Designing a minibinder for a Thermoplasmatales sterol carrier protein

The target is a sterol carrier protein from the archaeal order Thermoplasmatales, possibly a single domain of it. Its site is a largely helical, methionine-rich surface bordered by loops, strands and charged side chains.

Target sequence: MAKFPSDEWAKEYTEKLNSNPAYAEAGKTWDDSLTFVVQPDETYNDSWYLYLNLKAGKCIDSKVGKAESDVPKATFKYMGKYSNWVKLIKGEIDPIQGLMTGKFKLDGSMMKIMRYTNAAKEMVNTAKMVDSQF

Starting binder, 94 residues: DEEERERLRERIFREFFVKFLEALRNRSFRSKEDLYDYFEDYFEEAFKRTDGGDDDDEFESAFEFFERFADDFLDADEDDEDDVEYFLEFLEER

In silico complex, binder last:
């Protein structure tokens, strides 16, 4: 069990992502970096950044930070408040639906994300595999 | 109940987005500004109907999502019709 968000959560997430054959297939042509951004709300009074360097269906490098300057600049950022991240990880909202309803915001090419909806789905399925403490 | 309200909101947004994507695909608008104005009003009304309240940040973020998708589609190469069709298929499975 790993507290979300934390260094331990990020380590488990990246290990599970690299062990997920469905992501390996769905993300096999995705070669761009992506940062998860957990923003503060009423229950989480901090910020958390997880940089993921994604290549050929694997995360080949990752870094955790508390500010954007603590991590490498990524091609994409997927941003939302802590409470919405909890819902996403629990499977209560879909990552694309999160954008469509305004609960999450994307920095990066919208069209590329729409071409990789199965990869996005598998990245969230991987997050559900982490035994998260909220 | 709150869970039923969320399911209704998702259905309404999906139906709205399908209409928006079909308008893009068919180029059934006079200008980009007319398209955005029409769908902004429609989207705002649909959002309020689902008791989304006055959460202007979520509304603005959702509308920005659709605007950026439309801008990317209208500014891209001739092969972009496949992207709209792919996304329509994605919505139909949801």
């Amino acid at each position: 069990m790993a507290k979300f968000p934390s260094d331990e959560w990020a380590k488990e997430y990246t290990e599970k992502l690299n062990s997920n054959p469905a992501y390996a297939e769905a993300g096999k042509t995705w070669d761009d970096s992506l940062t998860f951004v957990v923003q503060p709300d009423e229950t989480y009074n901090d910020s958390w950044y997880l940089y993921l360097n994604l290549k050929a269906g694997k995360c080949i490098d990752s870094k955790v930070g508390k500010a954007e300057s603590d991590v490498p600049k990524a091609t994409f950022k997927y941003m939302g408040k802590y409470s919405n991240w909890v819902k996403l990880i629990k499977g209560e909202i879909d990552p694309i639906q999160g954008l469509m309803t305004g609960k999450f915001k994307l920095d990066g090419s919208m069209m590329k994300i729409m071409r990789y909806t199965n990869a996005a789905k598998e990245m969230v399925n991987t997050a559900k595999m982490v035994d998260s403490q909220f | 109940d709150e869970e039923e309200r969320e399911r209704l909101r998702e259905r309404i947004f999906r139906e709205f987005f399908v209409k928006f994507l079909e308008a893009l695909r068919n180029r059934s608008f006079r200008s980009k500004e007319d398209l955005y104005d029409y769908f902004e009003d429609y989207f705002e009304e649909a959002f309020k109907r689902t008791d989304g309240g006055d959460d202007d940040d979520e509304f603005e973020s959702a509308f920005e999502f659709f605007e950026r998708f439309a801008d990317d589609f209208l500014d891209a190469d001739e092969d972009d019709e496949d992207d709209v069709e792919y996304f329509l298929e994605f919505l139909e499975e949801r």

The structures here are computed, and so is every verdict on whether binding rises, falls or holds; nothing is measured. Each trial edits the running best binder, initially the starting design, and is compared with it.

Trial 1. Binder Glu58, in helix 3, forms a salt bridge with target Lys103, while nearby Phe65 rests on target Leu99, Met100, Met110 and Met114. What happens with Glu58Asp and Phe65Gln?

Result: Predicted binding is weaker, and no reliable pose emerges. Glutamine probably suits this greasy patch poorly, and the shorter aspartate may miss the lysine, but their effects cannot be separated.

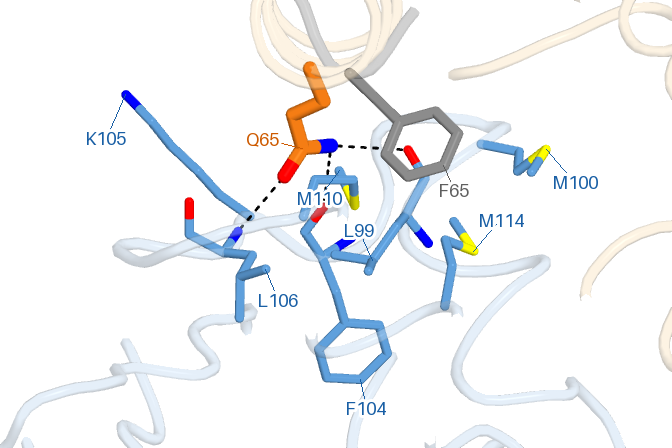
Phe65Gln near target Leu99, Met100, Met110 and Met114, with the old side chain gray, the new one orange and the target blue. These views use one predicted model apiece and draw its polar contacts as dashes; the discussion ignores those that don't recur across predictions.

Trial 2. Binder Glu6, in helix 1, grazes target Lys103, and Glu64, in helix 3, pairs with target Lys105. How do Glu6Gln and Glu64Pro fare?

Result: The pair weakens predicted binding and leaves the placement uncertain. Proline removes a charge and tends to break helices, making it the likelier cause.

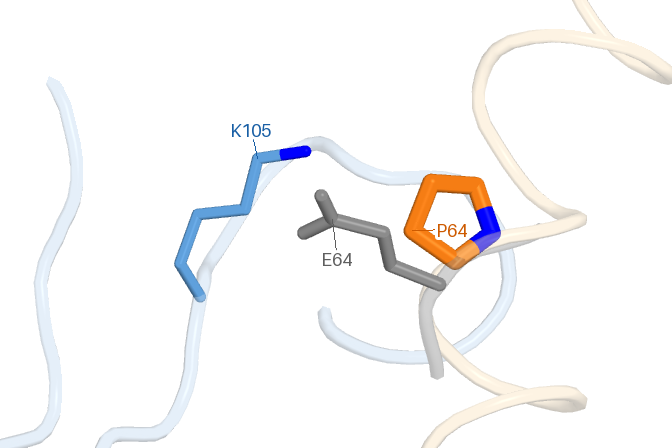
Glu64Pro beside target Lys105.

Trial 3. Binder Ser61, in helix 3, lies against target Gly102. What does Ser61Ala do?

Result: Predicted binding is essentially unchanged, and the edit is not kept. Alanine touches target Gly102 and Lys105, suggesting that the hydroxyl adds little here.

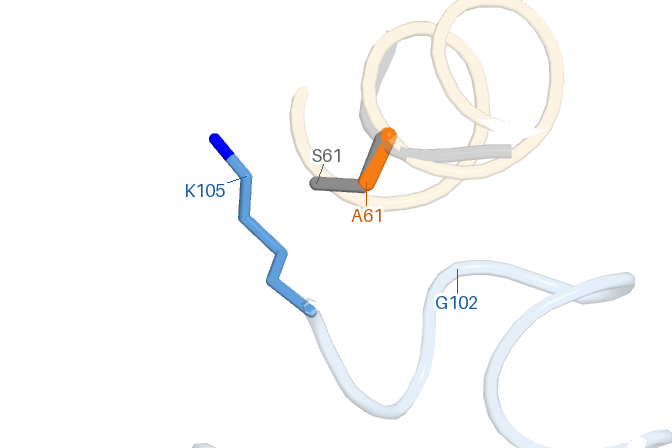
Ser61Ala with target Gly102 and Lys105.

Trial 4. Binder Phe13, in helix 1, contacts target Thr101. Tyr86, in helix 4, leans on target Met114 and Arg115 and hydrogen-bonds to Thr117. What follows from Phe13Leu and Tyr86Leu?

Result: Predicted binding holds level, so the running best stands. Binder Leu13 still reaches target Thr101, while Leu86 has no lasting contact. Neither ring appears essential.

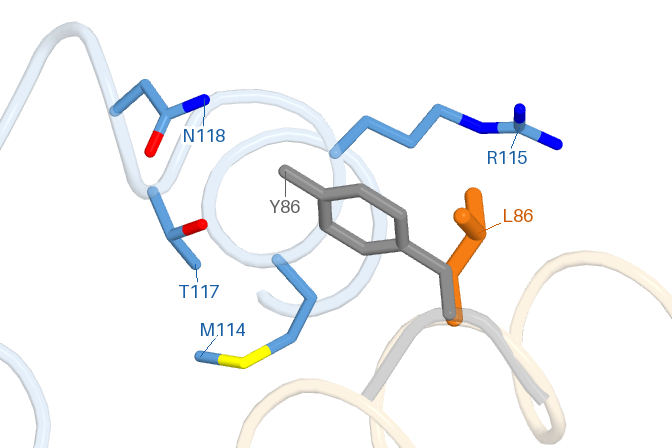
Tyr86Leu near target Met114, Arg115 and Thr117.

Trial 5. Binder Glu10, in helix 1, touches target Gln97, and Phe69, in helix 3, covers target Met110, Met111 and Met114. What comes of Glu10Phe with Phe69Ala?

Result: There is no clear change in predicted binding, and neither edit stays. Binder Ala69 only brushes target Met110, but Phe10 now meets target Met100. The new packing may offset the loss.

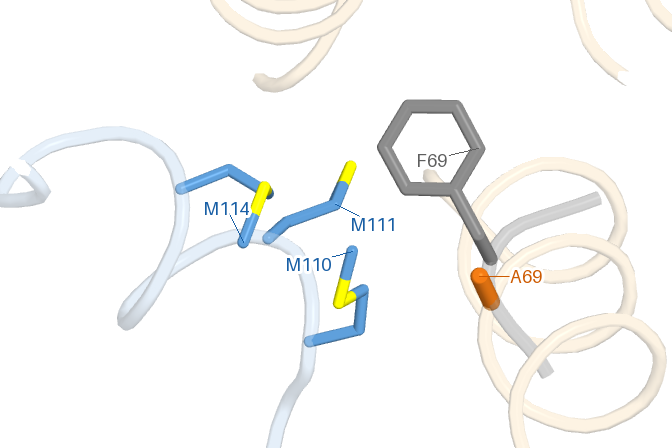
Phe69Ala with target Met110, Met111 and Met114.

Trial 6. Binder Phe66, in helix 3, sits against target Met100. What is the effect of Phe66Glu?

Result: This edit alone makes predicted binding weaker, with no dependable pose. Burying a charge beside methionine is probably costly, and the ring may also support the binder's core.

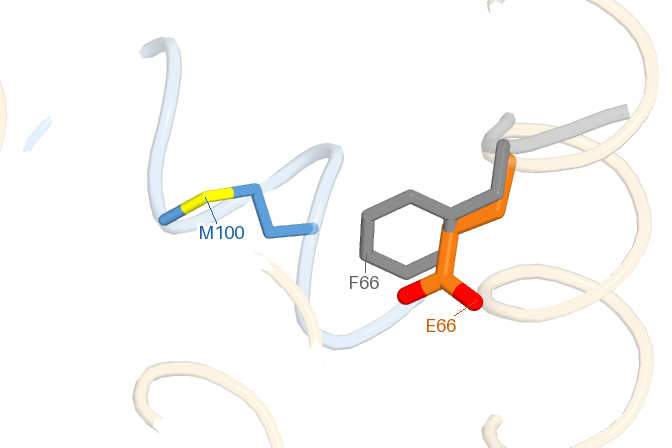
Phe66Glu beside target Met100.

Trial 7. Binder Phe69 covers target Met110, Met111 and Met114, and Asp72, a helical turn away, touches target Met111. Where do Phe69Arg and Asp72Tyr lead?

Result: They lead to weaker predicted binding and an unresolved arrangement. Arginine brings charge to a nonpolar patch and tyrosine adds bulk at its edge; either could be responsible.

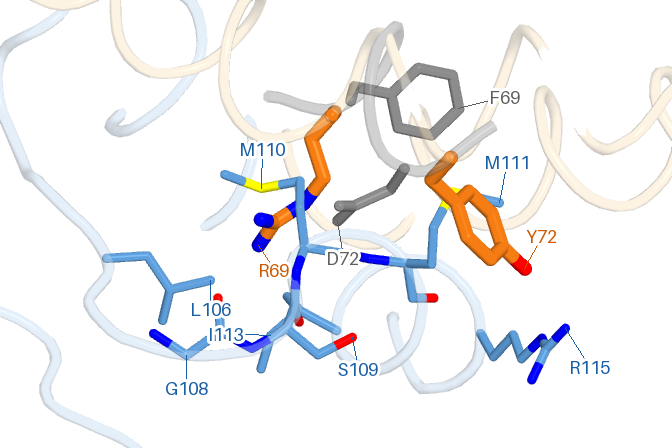
Phe69Arg and Asp72Tyr, laid onto the earlier pose, near target Ser109, Met110, Met111 and Arg115.

Trial 8. Binder Ala62, in helix 3, presses on target Thr101. How does Ala62Gly compare?

Result: Predicted binding is stronger, and Ala62Gly enters the running best. Glycine lightly touches the target from Leu99 through Gly102. Losing the methyl may let the helix settle differently, though these faint contacts do not establish a cause.

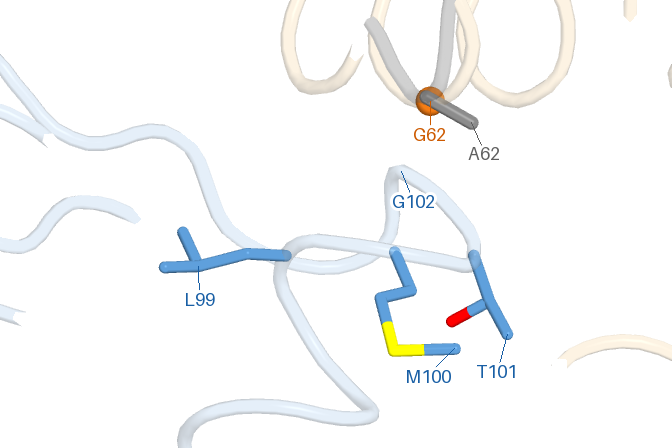
Ala62Gly against target Leu99, Met100, Thr101 and Gly102.

Trial 9. Binder Gly62 now skims that stretch of the target. What happens with Gly62Tyr?

Result: Predicted binding stays about the same, and glycine remains. Tyrosine packs against target Met100 and Thr101 and hydrogen-bonds to Gln97, while its backbone bonds to that of Met100. Binder Glu10, Phe13 and Glu58 lose packing, so gains and losses may cancel. Small size is evidently not required here.

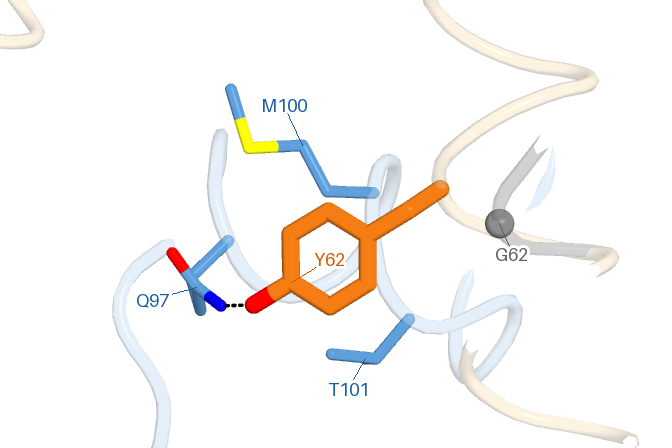
Gly62Tyr with target Gln97, Met100 and Thr101, the old binder laid onto the new pose.

Trial 10. Binder Arg14, in helix 1, has no steady partner. Asp72 touches target Met111 and now hydrogen-bonds to the backbone of Met110. What do Arg14Asn and Asp72Glu bring?

Result: Together they strengthen predicted binding, and both are carried forward. Binder Asn14 hydrogen-bonds to target Gln97. The longer Glu72 bonds to target Ser109 and the backbone of Met110 and Met111, where a helix begins and exposed amides typically welcome a carboxylate. Binder Arg94 also gains a salt bridge with target Asp94. Either edit could account for the improvement.

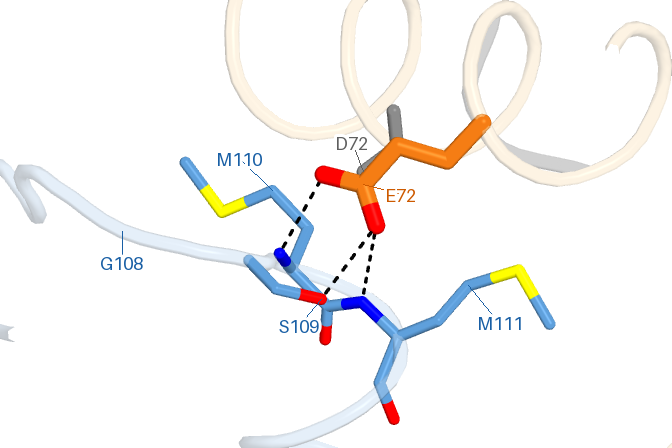
Asp72Glu beside target Ser109, Met110 and Met111.

Trial 11. Binder Phe17, in helix 1, contacts target Met100 and Met114, while Asp54, in a loop, makes no regular contact. How do Phe17Tyr and Asp54Leu turn out?

Result: Predicted binding is much stronger, and both join the running best. Binder Tyr17 keeps only target Met100, and Leu54 still has no partner. Elsewhere, binder Phe47 reaches target Thr101, and binder Phe87 and Leu91 meet target Met100 as Phe66 leaves it. The benefit may come from repacking, since the edited residues' own contacts do not explain it.

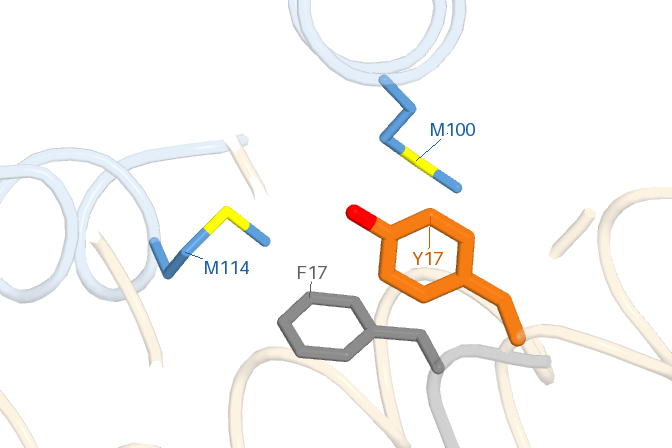
Phe17Tyr with target Met100 and Met114.

Trial 12. Binder Phe69 still spans its methionines, and Phe90, in helix 4, lies on target Asp94, Ile96, Met114 and Thr117. What about Phe69His with Phe90Ile?

Result: Much weaker binding is predicted, without a trustworthy pose. Histidine is more polar and isoleucine smaller, so nonpolar coverage may suffer on both sides of target Met114.

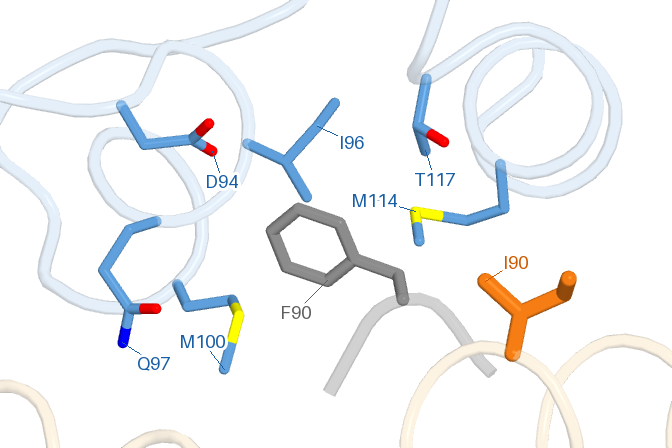
Phe90Ile, laid onto the earlier pose, near target Asp94, Ile96, Met114 and Thr117.

Trial 13. Binder Glu72 hydrogen-bonds to target Ser109, Met110 and Met111. The binder's terminal Arg94 pairs with target Asp94 and bonds to Gln97. What do Glu72Phe and Arg94Thr do?

Result: Predicted binding becomes much weaker. Binder Phe72 rests on target Met111 and Met114, and Thr94 on target Asp94 and Gln97, but the polar bonds are gone, as is the one from binder Asn14. Packing apparently cannot replace them.

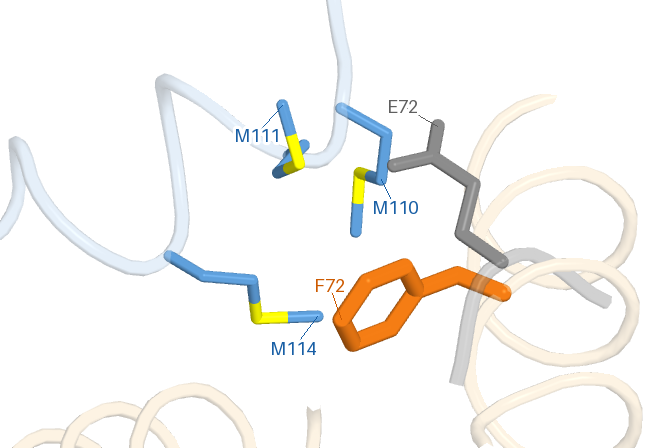
Glu72Phe with target Met110, Met111 and Met114, the old binder laid onto the new pose.

Trial 14. Binder Arg25, in helix 1, has no consistent target contact, and Ser61 lies against target Gly102. What is the outcome of Arg25Leu with Ser61Ala?

Result: The variant is much weaker in predicted binding. Binder Leu25 finds no partner, Ala61 grazes target Gly102 and Lys105, and binder Phe47, Asp83 and Phe90 lose some packing. Ser61Ala alone was neutral earlier, which points toward Arg25Leu, although the surrounding design has since changed.

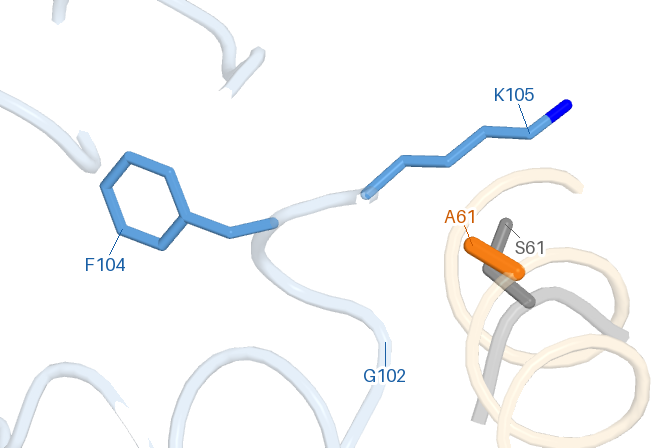
Ser61Ala near target Gly102, Phe104 and Lys105.

Trial 15. Binder Glu72 bonds to target Ser109 and the adjoining backbone, while Asp83, in helix 4, touches target Met111 and pairs with Arg115. How do Glu72Lys and Asp83Glu perform?

Result: Predicted binding is weaker, despite new salt bridges from binder Glu2 and Glu6 to target Lys87. Binder Glu83 preserves its contacts, whereas Lys72 merely touches target Met111. Lysine cannot accept the backbone hydrogen bonds, so it is the likelier cause.

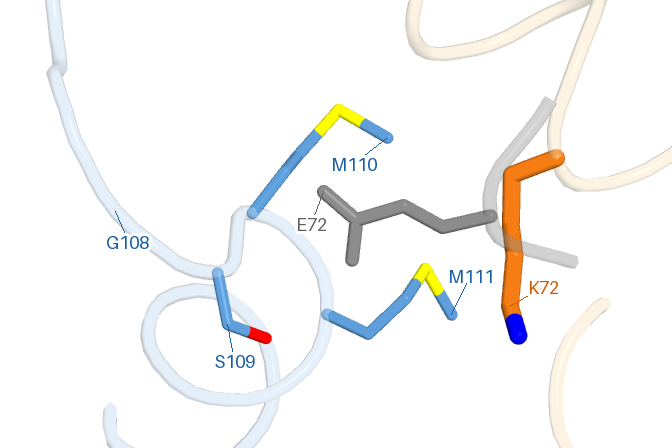
Glu72Lys beside target Ser109, Met110 and Met111.

Trial 16. Binder Phe69 covers target Met110, Met111 and Met114, and Leu91, in helix 4, touches target Met100. What happens with Phe69Ala and Leu91Phe?

Result: Predicted binding is far weaker, and the binder cannot be placed with confidence. Phe69Ala was tolerated alongside Glu10Phe, so the loss here may reflect missing compensation, crowding by binder Phe91, or the changed background.

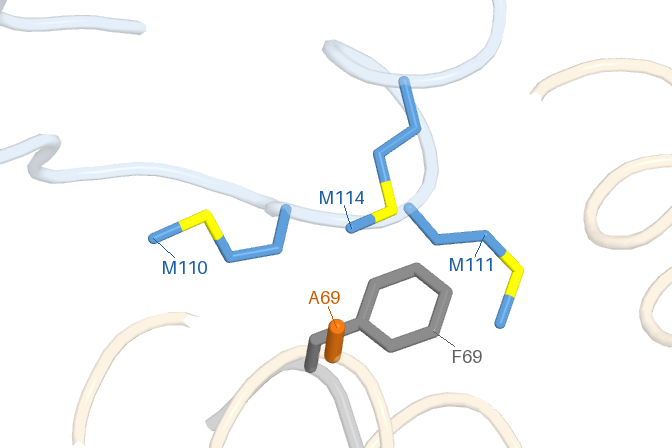
Phe69Ala near target Met110, Met111 and Met114.

Trial 17. Neither binder Arg49, in helix 2, nor Asp77, in a loop, touches the target steadily. What comes of Arg49Gln and Asp77Ser?

Result: Much weaker predicted binding follows. Both positions remain without partners, yet binder Phe13, Glu64 and Arg94 lose links to target Met100, Lys105 and Gln97, respectively. Direct contacts offer no explanation; the original charges may help hold the binder's shape.

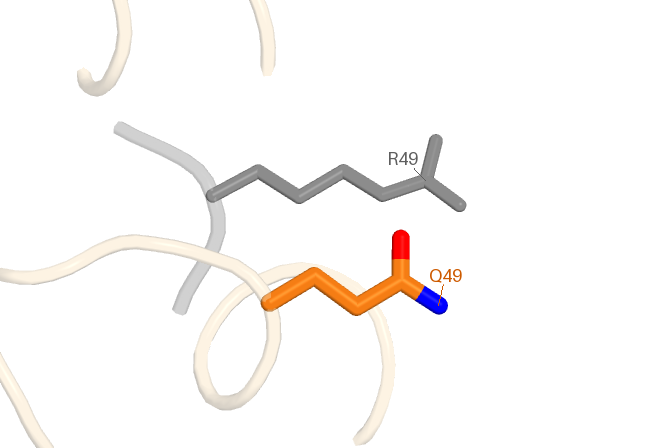
Arg49Gln, with no target residue close enough to be drawn.

The overall best is the design from trial 11, carrying Arg14Asn, Phe17Tyr, Asp54Leu, Ala62Gly and Asp72Glu. Its predicted binding is much stronger than the starting design's, and its modelled interface is confident.

Final sequence: DEEERERLRERIFNEFYVKFLEALRNRSFRSKEDLYDYFEDYFEEAFKRTDGGLDDDEFESGFEFFERFADEFLDADEDDEDDVEYFLEFLEER

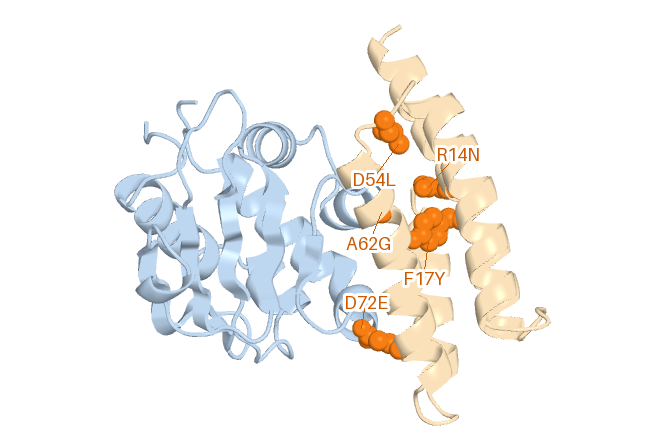
The final complex, with the target pale blue, the binder pale orange and side chains that differ from the start as orange spheres.

The predictions favor a nonpolar center over target Ile96, Met100, Met110, Met111 and Met114. Binder Phe65, Phe69, Phe87 and Phe90 supply it, helped by Phe13, Tyr17 and Leu91, though most of these were never tested alone. Binder position 62 does better with glycine than alanine, and also accommodates tyrosine.

Around that center, the predictions favor matched polar partners: binder Glu72 for target Ser109 and the following backbone, Asn14 for target Gln97, and Arg94 for target Asp94. Acidic binder residues at 58, 64 and 83 face target Lys103, Lys105 and Arg115, while binder Arg68 bonds to the backbone of target Leu106 and Gly108.

They argue against charged or polar replacements at binder positions 65, 66 and 69, proline in helix 3, and aromatic or positive side chains at 72, though only position 66 was isolated. Charged binder residues away from the interface deserve care too, since editing them accompanied large predicted changes in both directions.